Antibody Fv variants against a HIT domain-containing protein

The target was a HIT domain-containing protein: MPDIPLDPRLVADSYPLTELPLCQLRLMDDSRYLWLILIPRRAGVSEVFELSPEDQHQLWREAAIIGKAIKAHRDGDKLNIASLGNMVPQLHIHVIVRHQGDAAWPGPVWGQGQAEPYDKEYLAEVRERVLAIVSGIRFSD

The starting Fv, numbered sequentially along each chain, was: VH: QITLKESGPTLVKPTQTLTLTCTFSGFSLPLKTEDFSWIRQPPGKALEWLALIDYRDKTYNNPSLKSRLTVTKDTSKNQVVLTMTNMDPVDTATYYCARSEKGGYFDYWGQGTLVTVSS VL: DIQMTQSPSSLSTSVGDRVTITCRASQGIVAGLAWYQQKPGKAPKLLIYEASFLQSGVASRFSGSGSGTDFTFTISSLQPEDVATYFCQQYYSYPLTFGQGTKLEIK

Structure prediction before any mutation:
Amino acid sequence: MPDIPLDPRLVADSYPLTELPLCQLRLMDDSRYLWLILIPRRAGVSEVFELSPEDQHQLWREAAIIGKAIKAHRDGDKLNIASLGNMVPQLHIHVIVRHQGDAAWPGPVWGQGQAEPYDKEYLAEVRERVLAIVSGIRFSD
Amino acid sequence: QITLKESGPTLVKPTQTLTLTCTFSGFSLPLKTEDFSWIRQPPGKALEWLALIDYRDKTYNNPSLKSRLTVTKDTSKNQVVLTMTNMDPVDTATYYCARSEKGGYFDYWGQGTLVTVSS
Amino acid sequence: DIQMTQSPSSLSTSVGDRVTITCRASQGIVAGLAWYQQKPGKAPKLLIYEASFLQSGVASRFSGSGSGTDFTFTISSLQPEDVATYFCQQYYSYPLTFGQGTKLEIK
């Protein structure tokens, strides 16, 4: 199984959680939100349309299924799914649970205030919960 | 240039409290991502992570040693201090101060100081 | 706690040889793994982080690969100055834990 190099900024700004069938799942280091990123394990990919049709379907499946589960877990008001990449071109999909009155509501989370890094104990709790959620989910047909 | 240097006693008696100081330099202030750890290595054995203090001064101790360890940081003095109570001969080791960014890997290490615990 | 097991515990090879050391985690750590070099009487030196990223200033003959539970560290062509003990460390979860080390010698 080929390793793919991650952009150093993705490594610096997030914590690894687990590997899904297509993506590495990571937690953004901003405890103001439950903010995940999915990184397809495909080298040299910067845009969704550079993935094969099968991988595009799988990427969306993984994002939507985990998004639904974490939104339910946090009793969220909305889910935001986004692909940006202006600063970090490597393809990564953001999946963010939003609540009315969260720090950036109703705007996007980018550019709003300062990130609040996880403390190590809370990080462990969030990791454990997401892993439990993922273990109960089938991401393939 | 980033440096870390451990200082403190090299010989302590069983039951005494060990205090080690790590003096750091070459970091941009204020510290924003720097976590400091104490790590020890008994002669001929594997490294053991002891404790961490993060940039917000929150501390995390290895559960195996939890109540024996206290770590504090004074950035005005460029110091991180380890206090370890109730020393025992099995605690004989080289003690290192090390820096990590938020990943928990250690890109800068002090030279280490050997602490011997014996009567 | 996540246990890190290295293989082999020691190895002796010739200058110019390819060296391979493995590290296994007792549970998945994704890519939260670093490799260190420690020469006798010296502090460890970081070589590789996130399983495969080469630390700044480290020679390109060093490389790492793997994810999940199985990791490999490679020296493409052994040099005399590479005599040291090499060990892995996981930083996926606390407590941080280290492998027991692989002592590398030259014949």
């Amino acid at each position: 199984m080929p390793d793919i190099p991650l952009d150093p900024r993705l490594v610096a700004d997030s914590y690894p959680l687990t590997e899904l069938p297509l993506c590495q799942l990571r937690l953004m280091d901003d405890s103001r939100y439950l903010w995940l990123i999915l990184i397809p394990r495909r080298a040299g990919v910067s845009e969704v349309f550079e993935l094969s049709p099968e991988d595009q379907h799988q990427l969306w499946r993984e994002a939507a299924i985990i998004g639904k589960a974490i939104k339910a877990h946090r009793d969220g008001d909305k889910l935001n799914i986004a692909s940006l990449g202006n600063m970090v071109p490597q393809l990564h999909i953001h999946v963010i649970v939003r609540h009315q009155g969260d720090a950036a509501w109703p705007g996007p989370v980018w550019g709003q205030g300062q990130a609040e890094p996880y403390d190590k104990e809370y990080l462990a709790e969030v990791r454990e919960r997401v892993l439990a959620i993922v273990s109960g989910i089938r991401f393939s047909d | 240039q980033i440096t870390l240097k451990e200082s403190g006693p090299t010989l302590v008696k069983p039951t005494q409290t060990l205090t080690l100081t790590c003096t750091f330099s070459g970091f941009s202030l204020p510290l924003k991502t720097e976590d400091f750890s104490w790590i020890r290595q008994p002669p001929g054995k594997a490294l053991e992570w002891l404790a961490l203090i993060d940039y917000r001064d929150k501390t995390y101790n290895n559960p195996s040693l939890k109540s024996r360890l206290t770590v504090t940081k004074d950035t005005s003095k460029n110091q991180v201090v380890l206090t370890m109570t109730n020393m025992d001969p099995v605690d004989t080791a080289t003690y290192y101060c090390a820096r990590s960014e938020k990943g928990g890997y250690f890109d800068y290490w002090g030279q280490g100081t050997l602490v011997t615990v014996s009567s | 706690d996540i246990q890190m097991t290295q293989s082999p515990s020691s190895l002796s090879t010739s200058v110019g040889d390819r060296v391979t050391i493995t590290c296994r985690a007792s549970q998945g750590i994704v890519a939260g793994l670093a490799w260190y070099q420690q020469k006798p009487g010296k502090a460890p030196k970081l070589l590789i982080y996130e399983a495969s990223f080469l630390q700044s200033g480290v020679a390109s003959r060093f490389s790492g690969s793997g994810s999940g539970t199985d990791f490999t560290f490679t020296i493409s062509s052994l040099q005399p100055e590479d005599v040291a003990t090499y060990f892995c460390q996981q930083y996926y979860s606390y407590p941080l834990t280290f492998g027991q080390g692989t002592k590398l010698e030259i014949k």

All structures and effects on binding described here come from computation, and none was measured.

The first step, heavy-chain Y60F/K102H, was predicted to be severely damaging. In CDR-H2, Tyr60 had rested against target Asp119, Lys120 and Glu121 and hydrogen-bonded to the Lys120 backbone, while Lys102 in CDR-H3 had formed a salt bridge with target Asp29. Phenylalanine lacks the hydroxyl and histidine is mostly uncharged, so either loss could have mattered. The variant had no reliable binding mode, and the starting design remained the current lead.

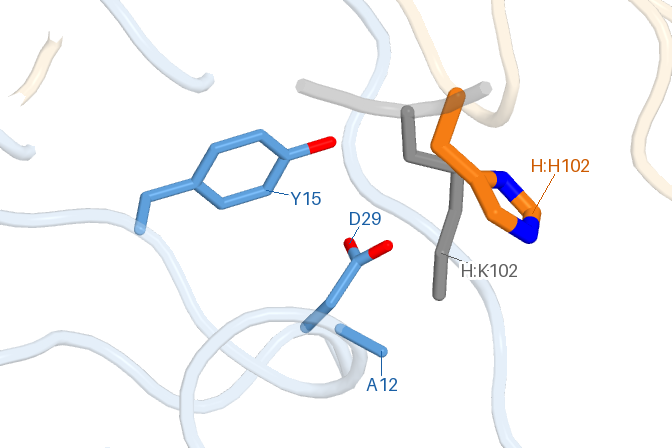
Heavy-chain K102H overlaid on the earlier pose, with the old side chain gray, the new one orange, and target Ala12, Tyr15 and Asp29 blue. The close-ups each come from a single predicted structure, whose polar contacts are dashed; the discussion ignores those that don't recur across predictions.

Step two made light-chain Y92F alone, and the predicted damage was large. In CDR-L3, Tyr92 had lain against target Pro16, Leu17 and Arg127, bonding to the Leu17 backbone through its hydroxyl and to Arg127 through its own backbone. With only the hydroxyl removed, the Fv could no longer be placed with confidence, which suggests that the bond to target Leu17 was an important anchor.

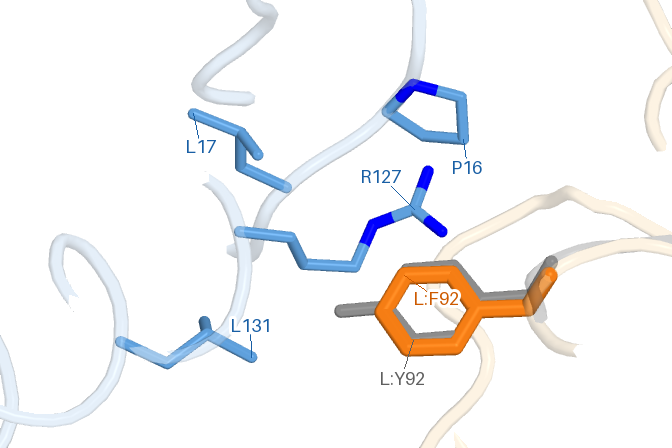
Light-chain Y92F with target Pro16, Leu17, Arg127 and Leu131.

Light-chain Y92Q, in step three, was also predicted to be highly damaging, and it yielded no dependable complex. Glutamine can form hydrogen bonds, but it is shorter than tyrosine and has no ring to lay against target Pro16 and Leu17. The position appeared to need the ring and the hydroxyl together.

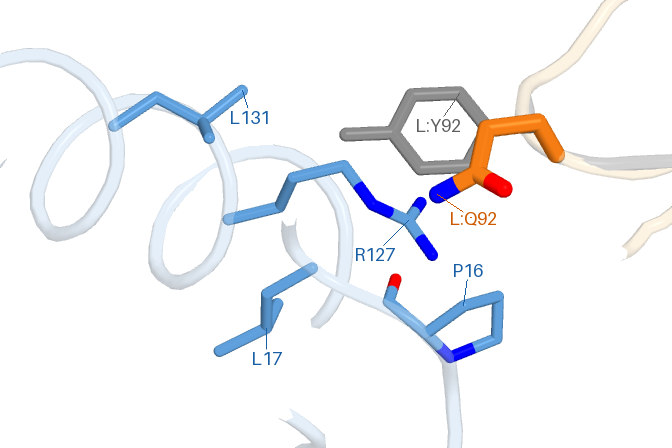
Light-chain Y92Q overlaid on the earlier pose, beside target Pro16, Leu17, Arg127 and Leu131.

Step four combined heavy-chain Y60E with light-chain Y92W/Y94K and was predicted to be severely damaging. All three tyrosines had touched the target, with heavy-chain Tyr60 and light-chain Tyr94 of CDR-L3 both meeting target Lys120. The glutamate would lie near target Asp119 and Glu121, and the lysine near target Lys120, inviting repulsion in both places, while tryptophan lacks the tyrosine hydroxyl. No trustworthy structure emerged to separate these explanations.

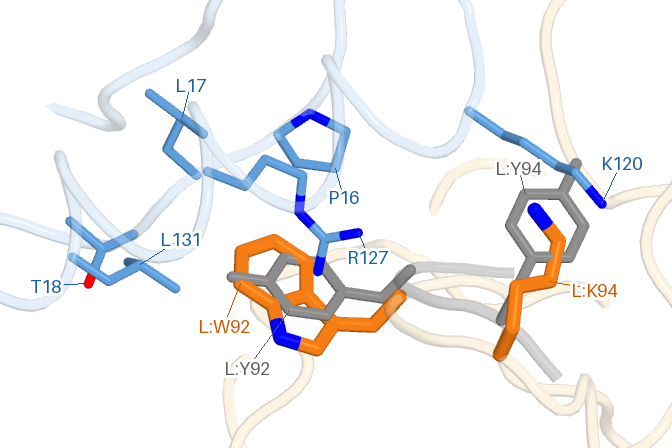
Light-chain Y92W/Y94K with target Pro16, Leu17, Thr18, Lys120, Arg127 and Leu131.

In step five, heavy-chain E34I/Y60H with light-chain F53L was predicted to be advantageous and became the current lead. In CDR-L2, Leu53 kept the phenylalanine's nonpolar contacts with target Leu6, Pro8 and Val11 but no longer touched Asp7. Heavy-chain His60 stayed against target Lys120 and Glu121, without the Asp119 contact or the backbone hydrogen bond. Position 34 in CDR-H1 had no lasting contact before or after. Elsewhere, heavy-chain Leu52 came against target Lys120, and heavy-chain Lys102 against target Ala12 and Tyr15. All three mutations were carried forward, though none could be credited individually.

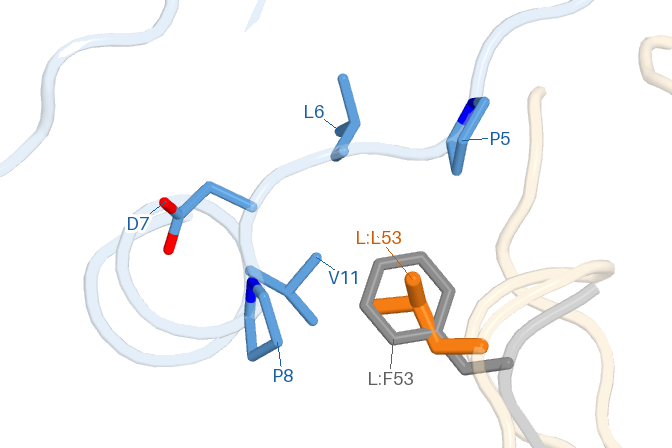
Light-chain F53L with target Pro5, Leu6, Asp7, Pro8 and Val11.

Heavy-chain T33R, the sixth step, was predicted to be tolerated, with essentially no change from the current lead. The CDR-H1 threonine had made no steady contact, whereas arginine formed salt bridges with target Asp13 and Asp29 and a hydrogen bond to the Ala12 backbone. Meanwhile, heavy-chain Arg56 stopped touching target Asp119. That loss, or the cost of stripping water from charged groups, may have offset the new bonds. The mutation was not adopted at this step.

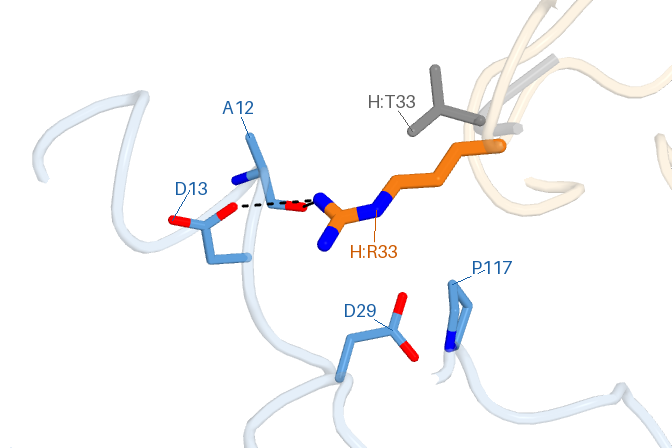
Heavy-chain T33R with target Ala12, Asp13, Asp29 and Pro117.

Step seven joined heavy-chain D35Y to light-chain L53D/Y94E, a combination predicted to be very damaging. It removed the salt bridge between Asp35 of CDR-H1 and target Lys120, along with the light-chain ring beside that lysine. It also put a carboxylate where leucine had met the nonpolar target residues Leu6, Pro8 and Val11. Any of these could explain why no convincing complex was obtained.

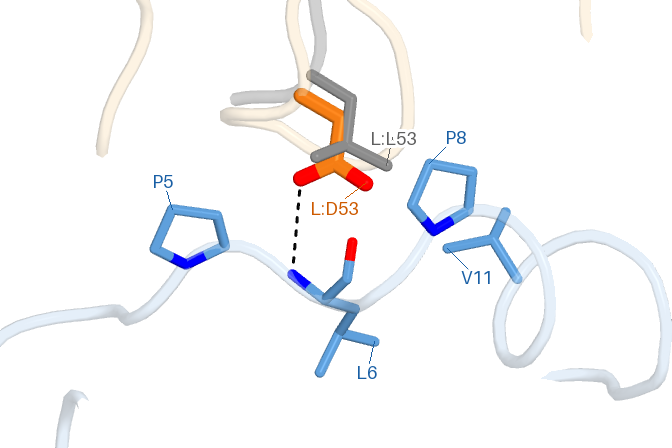
Light-chain L53D with target Pro5, Leu6, Pro8 and Val11.

The eighth step, heavy-chain G104D, was predicted to be damaging and was set aside. The CDR-H3 glycine had no regular target partner, and aspartate gained a salt bridge with target Lys120. Heavy-chain Arg56 also gained one with target Asp119, while losing its hydrogen bond to the target Tyr118 backbone. These contacts did not readily explain the decline, a reminder that added salt bridges need not improve a design.

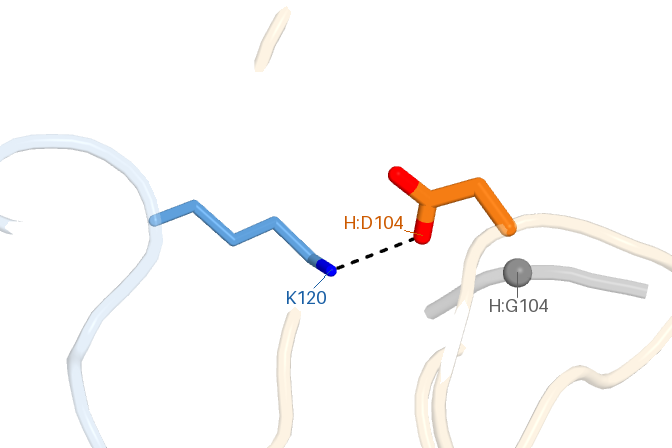
Heavy-chain G104D with target Lys120.

For step nine, heavy-chain L52E/G103E with light-chain L53M, the prediction was severe damage and an uncertain binding mode. Leu52 in CDR-H2 had packed against target Lys120. Glutamate there might complement the lysine, but it could also crowd the charge of heavy-chain Asp35, already paired with it. Gly103 had no steady contact and may have mattered to the shape of CDR-H3. Methionine kept light-chain position 53 nonpolar, and its own effect could not be separated.

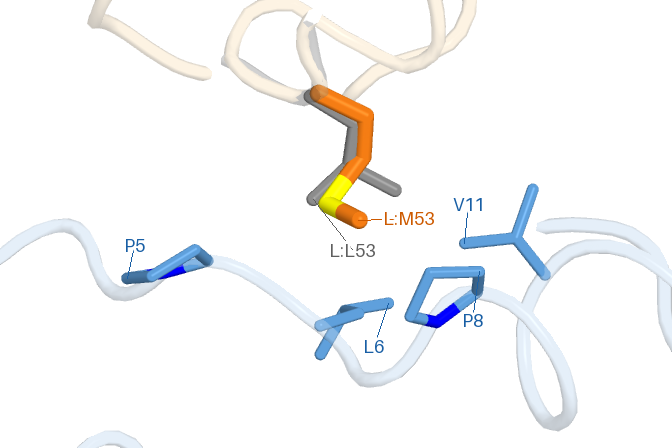
Light-chain L53M overlaid on the earlier pose, beside target Pro5, Leu6, Pro8 and Val11.

Heavy-chain Y55W/H60K, in step ten, was predicted to be strongly damaging. In CDR-H2, Tyr55 had leaned on target Pro117, and His60 on target Lys120 and Glu121. Tryptophan may have been too bulky, or the new lysine may have been repelled by target Lys120 despite the neighbouring glutamate. The model was too uncertain to decide between them.

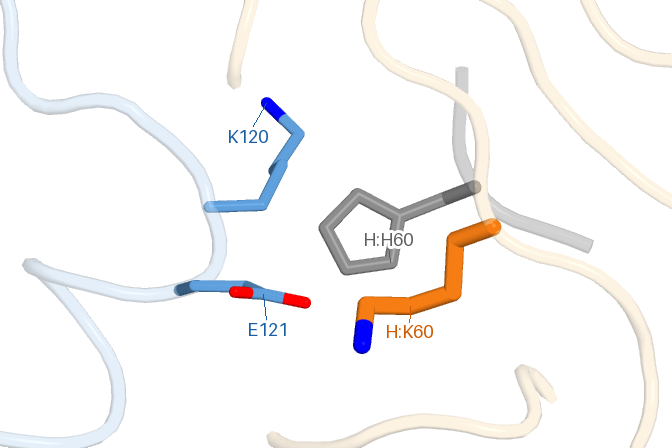
Heavy-chain H60K with target Lys120 and Glu121.

Step eleven introduced light-chain Y92N/S93D, which was predicted to be severely damaging and left the Fv without a credible placement. Ser93 had only grazed target Arg127. Aspartate could in principle pair with that arginine, but asparagine at position 92 was unlikely to replace the tyrosine's packing or its reach to the target Leu17 backbone. The result agreed with the single mutations at light-chain Tyr92.

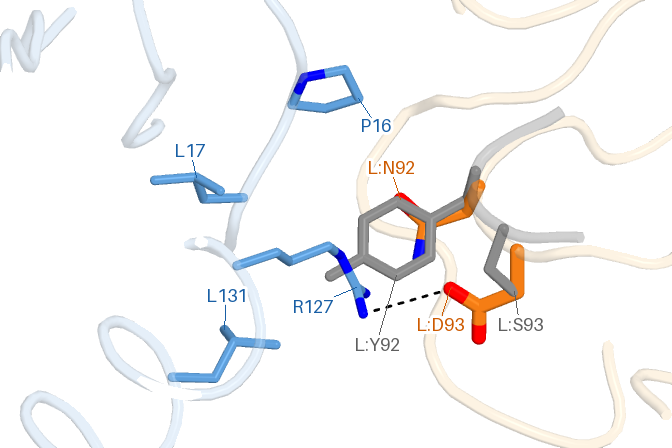
Light-chain Y92N/S93D with target Pro16, Leu17, Arg127 and Leu131.

In step twelve, heavy-chain R56L/H60R with light-chain Y94W was predicted to do heavy damage. Arg56 in CDR-H2 had hydrogen-bonded to the backbone of target Pro117 and Tyr118 and touched Asp119, and a leucine side chain cannot make such bonds. The other mutations put a positive charge and a larger ring near target Lys120. With no reliable structure, each remained a possible cause, and the step-five design was still the current lead.

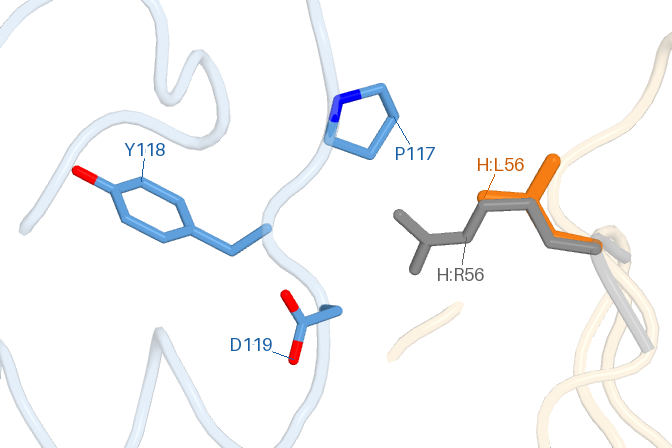
Heavy-chain R56L overlaid on the earlier pose, beside target Pro117, Tyr118 and Asp119.

Step thirteen, heavy-chain H60Y, was predicted to be highly advantageous and became the current lead. Histidine had touched target Lys120 and Glu121, while the restored tyrosine touched only Lys120. Hydrogen bonds from heavy-chain Arg56 and Lys102 to the backbone of target Tyr118 and Ala12, respectively, also disappeared. The contacts therefore did not explain the gain, although the larger ring may cover the lysine's aliphatic stem better. By inference, step five had owed its benefit to heavy-chain E34I, light-chain F53L or both.

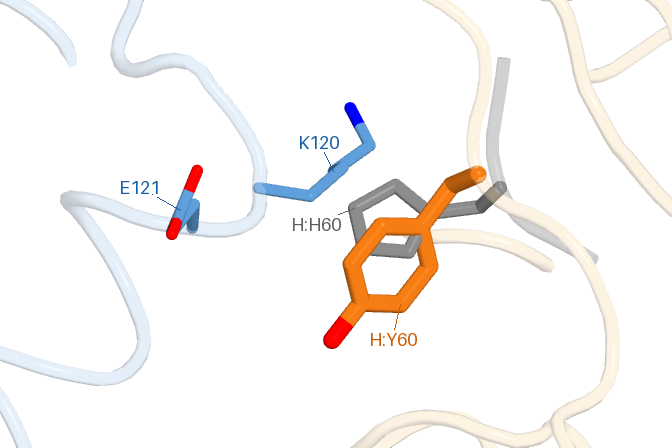
Heavy-chain H60Y with target Lys120 and Glu121.

Heavy-chain T33R/G104D followed in step fourteen and was predicted to be advantageous, so both mutations entered the current lead. Neither original residue had made a steady contact. Arg33 formed salt bridges with target Asp13 and Asp29, packed against Asp29, and hydrogen-bonded to the backbone of Ala12 and Asp29, a good chemical match for this acidic patch. Asp104 only brushed target Tyr15, with no salt bridge to Lys120. Singly, these mutations had been neutral and damaging, respectively, but in a design carrying heavy-chain His60. The gain could thus reflect their pairing, the return of Tyr60, or both.

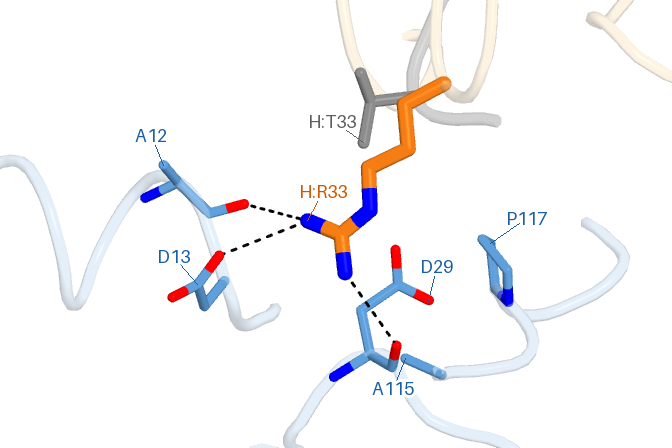
Heavy-chain T33R with target Ala12, Asp13, Asp29, Ala115 and Pro117.

Step fifteen, light-chain L53V/Y94F, was predicted to be damaging and was not kept. Leu53 had reached target Pro8 and Val11, but the shorter valine reached only Pro8. Phe94 preserved the packing against target Lys120. Heavy-chain Arg33 gained contact with target Pro117, while heavy-chain Lys102 lost its hydrogen bond to the target Val11 backbone. A looser fit around Val11 was a plausible cause, though the missing hydroxyl at light-chain position 94 could have contributed.

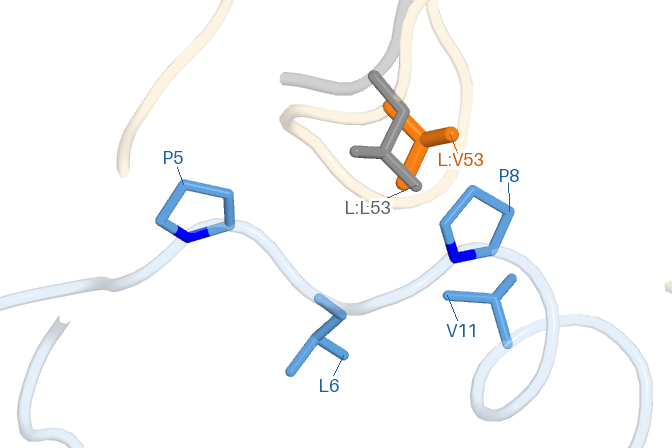
Light-chain L53V with target Pro5, Leu6, Pro8 and Val11.

In step sixteen, heavy-chain R33N/Y55M/Y60Q was predicted to be severely damaging. Asn33 touched target Pro117 but gave up the arginine's salt bridges and hydrogen bonds. Met55 kept the tyrosine's contact with that proline. Gln60 merely skimmed target Lys120 and Glu121, whereas Tyr60 in the current lead had packed against Lys120 and bonded to its backbone. Heavy-chain Asp54 took up those interactions but came close to the like-charged target Asp119. Heavy-chain Lys102 also lost its bonds to the backbone of target Val11 and Ser14, and light-chain Tyr92 lost contact with target Pro16, suggesting a disturbance across the interface.

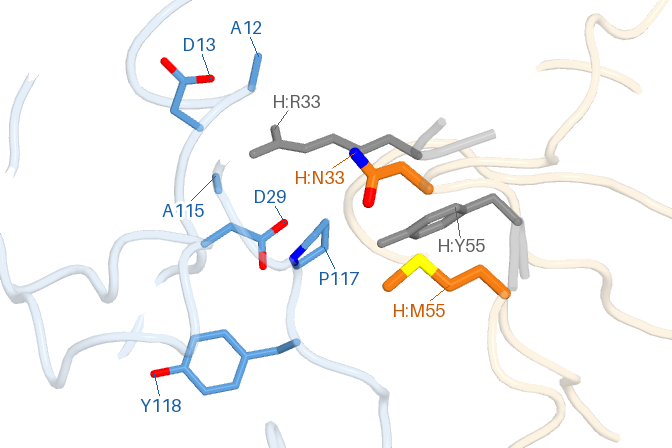
Heavy-chain R33N/Y55M with target Ala12, Asp13, Asp29, Ala115, Pro117 and Tyr118.

The best design overall was that of step fourteen, which differed from the start by heavy-chain T33R/E34I/G104D and light-chain F53L. Together these mutations were predicted to be highly advantageous, and the interface was modelled with confidence.

Its sequence was: VH: QITLKESGPTLVKPTQTLTLTCTFSGFSLPLKRIDFSWIRQPPGKALEWLALIDYRDKTYNNPSLKSRLTVTKDTSKNQVVLTMTNMDPVDTATYYCARSEKGDYFDYWGQGTLVTVSS VL: DIQMTQSPSSLSTSVGDRVTITCRASQGIVAGLAWYQQKPGKAPKLLIYEASLLQSGVASRFSGSGSGTDFTFTISSLQPEDVATYFCQQYYSYPLTFGQGTKLEIK

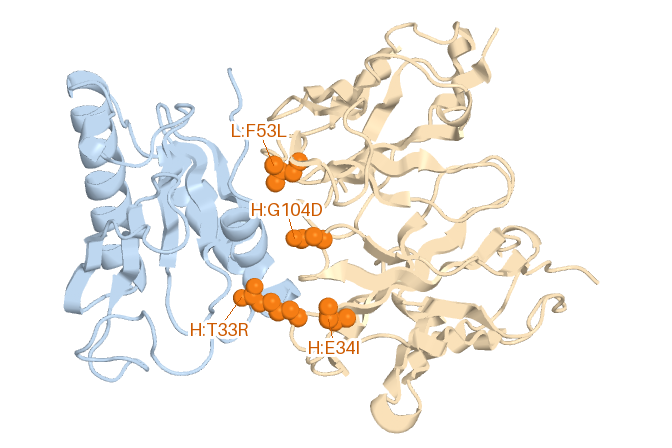
The whole final complex, with the target pale blue, the binder pale orange, and side chains that differ from the start as orange spheres.

The predictions favored, most clearly, tyrosine at light-chain 92 and heavy-chain 60. The first offered a ring to target Pro16, Leu17 and Arg127 and a hydroxyl to the Leu17 backbone, and neither phenylalanine nor glutamine could replace it. The second lay against target Lys120 and far outperformed histidine. That lysine was also held by an acid, heavy-chain Asp35, and another ring, light-chain Tyr94. Nearby, heavy-chain Tyr55 covered target Pro117 and heavy-chain Arg56 bonded to the adjoining backbone, although these four supporting residues were only changed in combinations.

The favored design also placed heavy-chain Arg33, accompanied by Asp104 and Ile34, against target Asp13 and Asp29, and the nonpolar light-chain Leu53 against target Pro8 and Val11. Heavy-chain Lys102 donated hydrogen bonds to the backbone of target Val11 and Ser14. Untested contacts included the salt bridges from heavy-chain Lys58 to target Asp119 and Glu121 and from light-chain Glu50 to target Arg26, and the packing of light-chain Val30 against target Pro16, Thr18 and Gln24.

The predictions disfavored replacing either key tyrosine. With less certainty, because the mutations came in groups, they also disfavored a charge at heavy-chain 60 or light-chain 94 and a shorter or acidic residue at light-chain 53. A new salt bridge was not enough by itself to improve predicted binding, and its value appeared to depend on the rest of the design.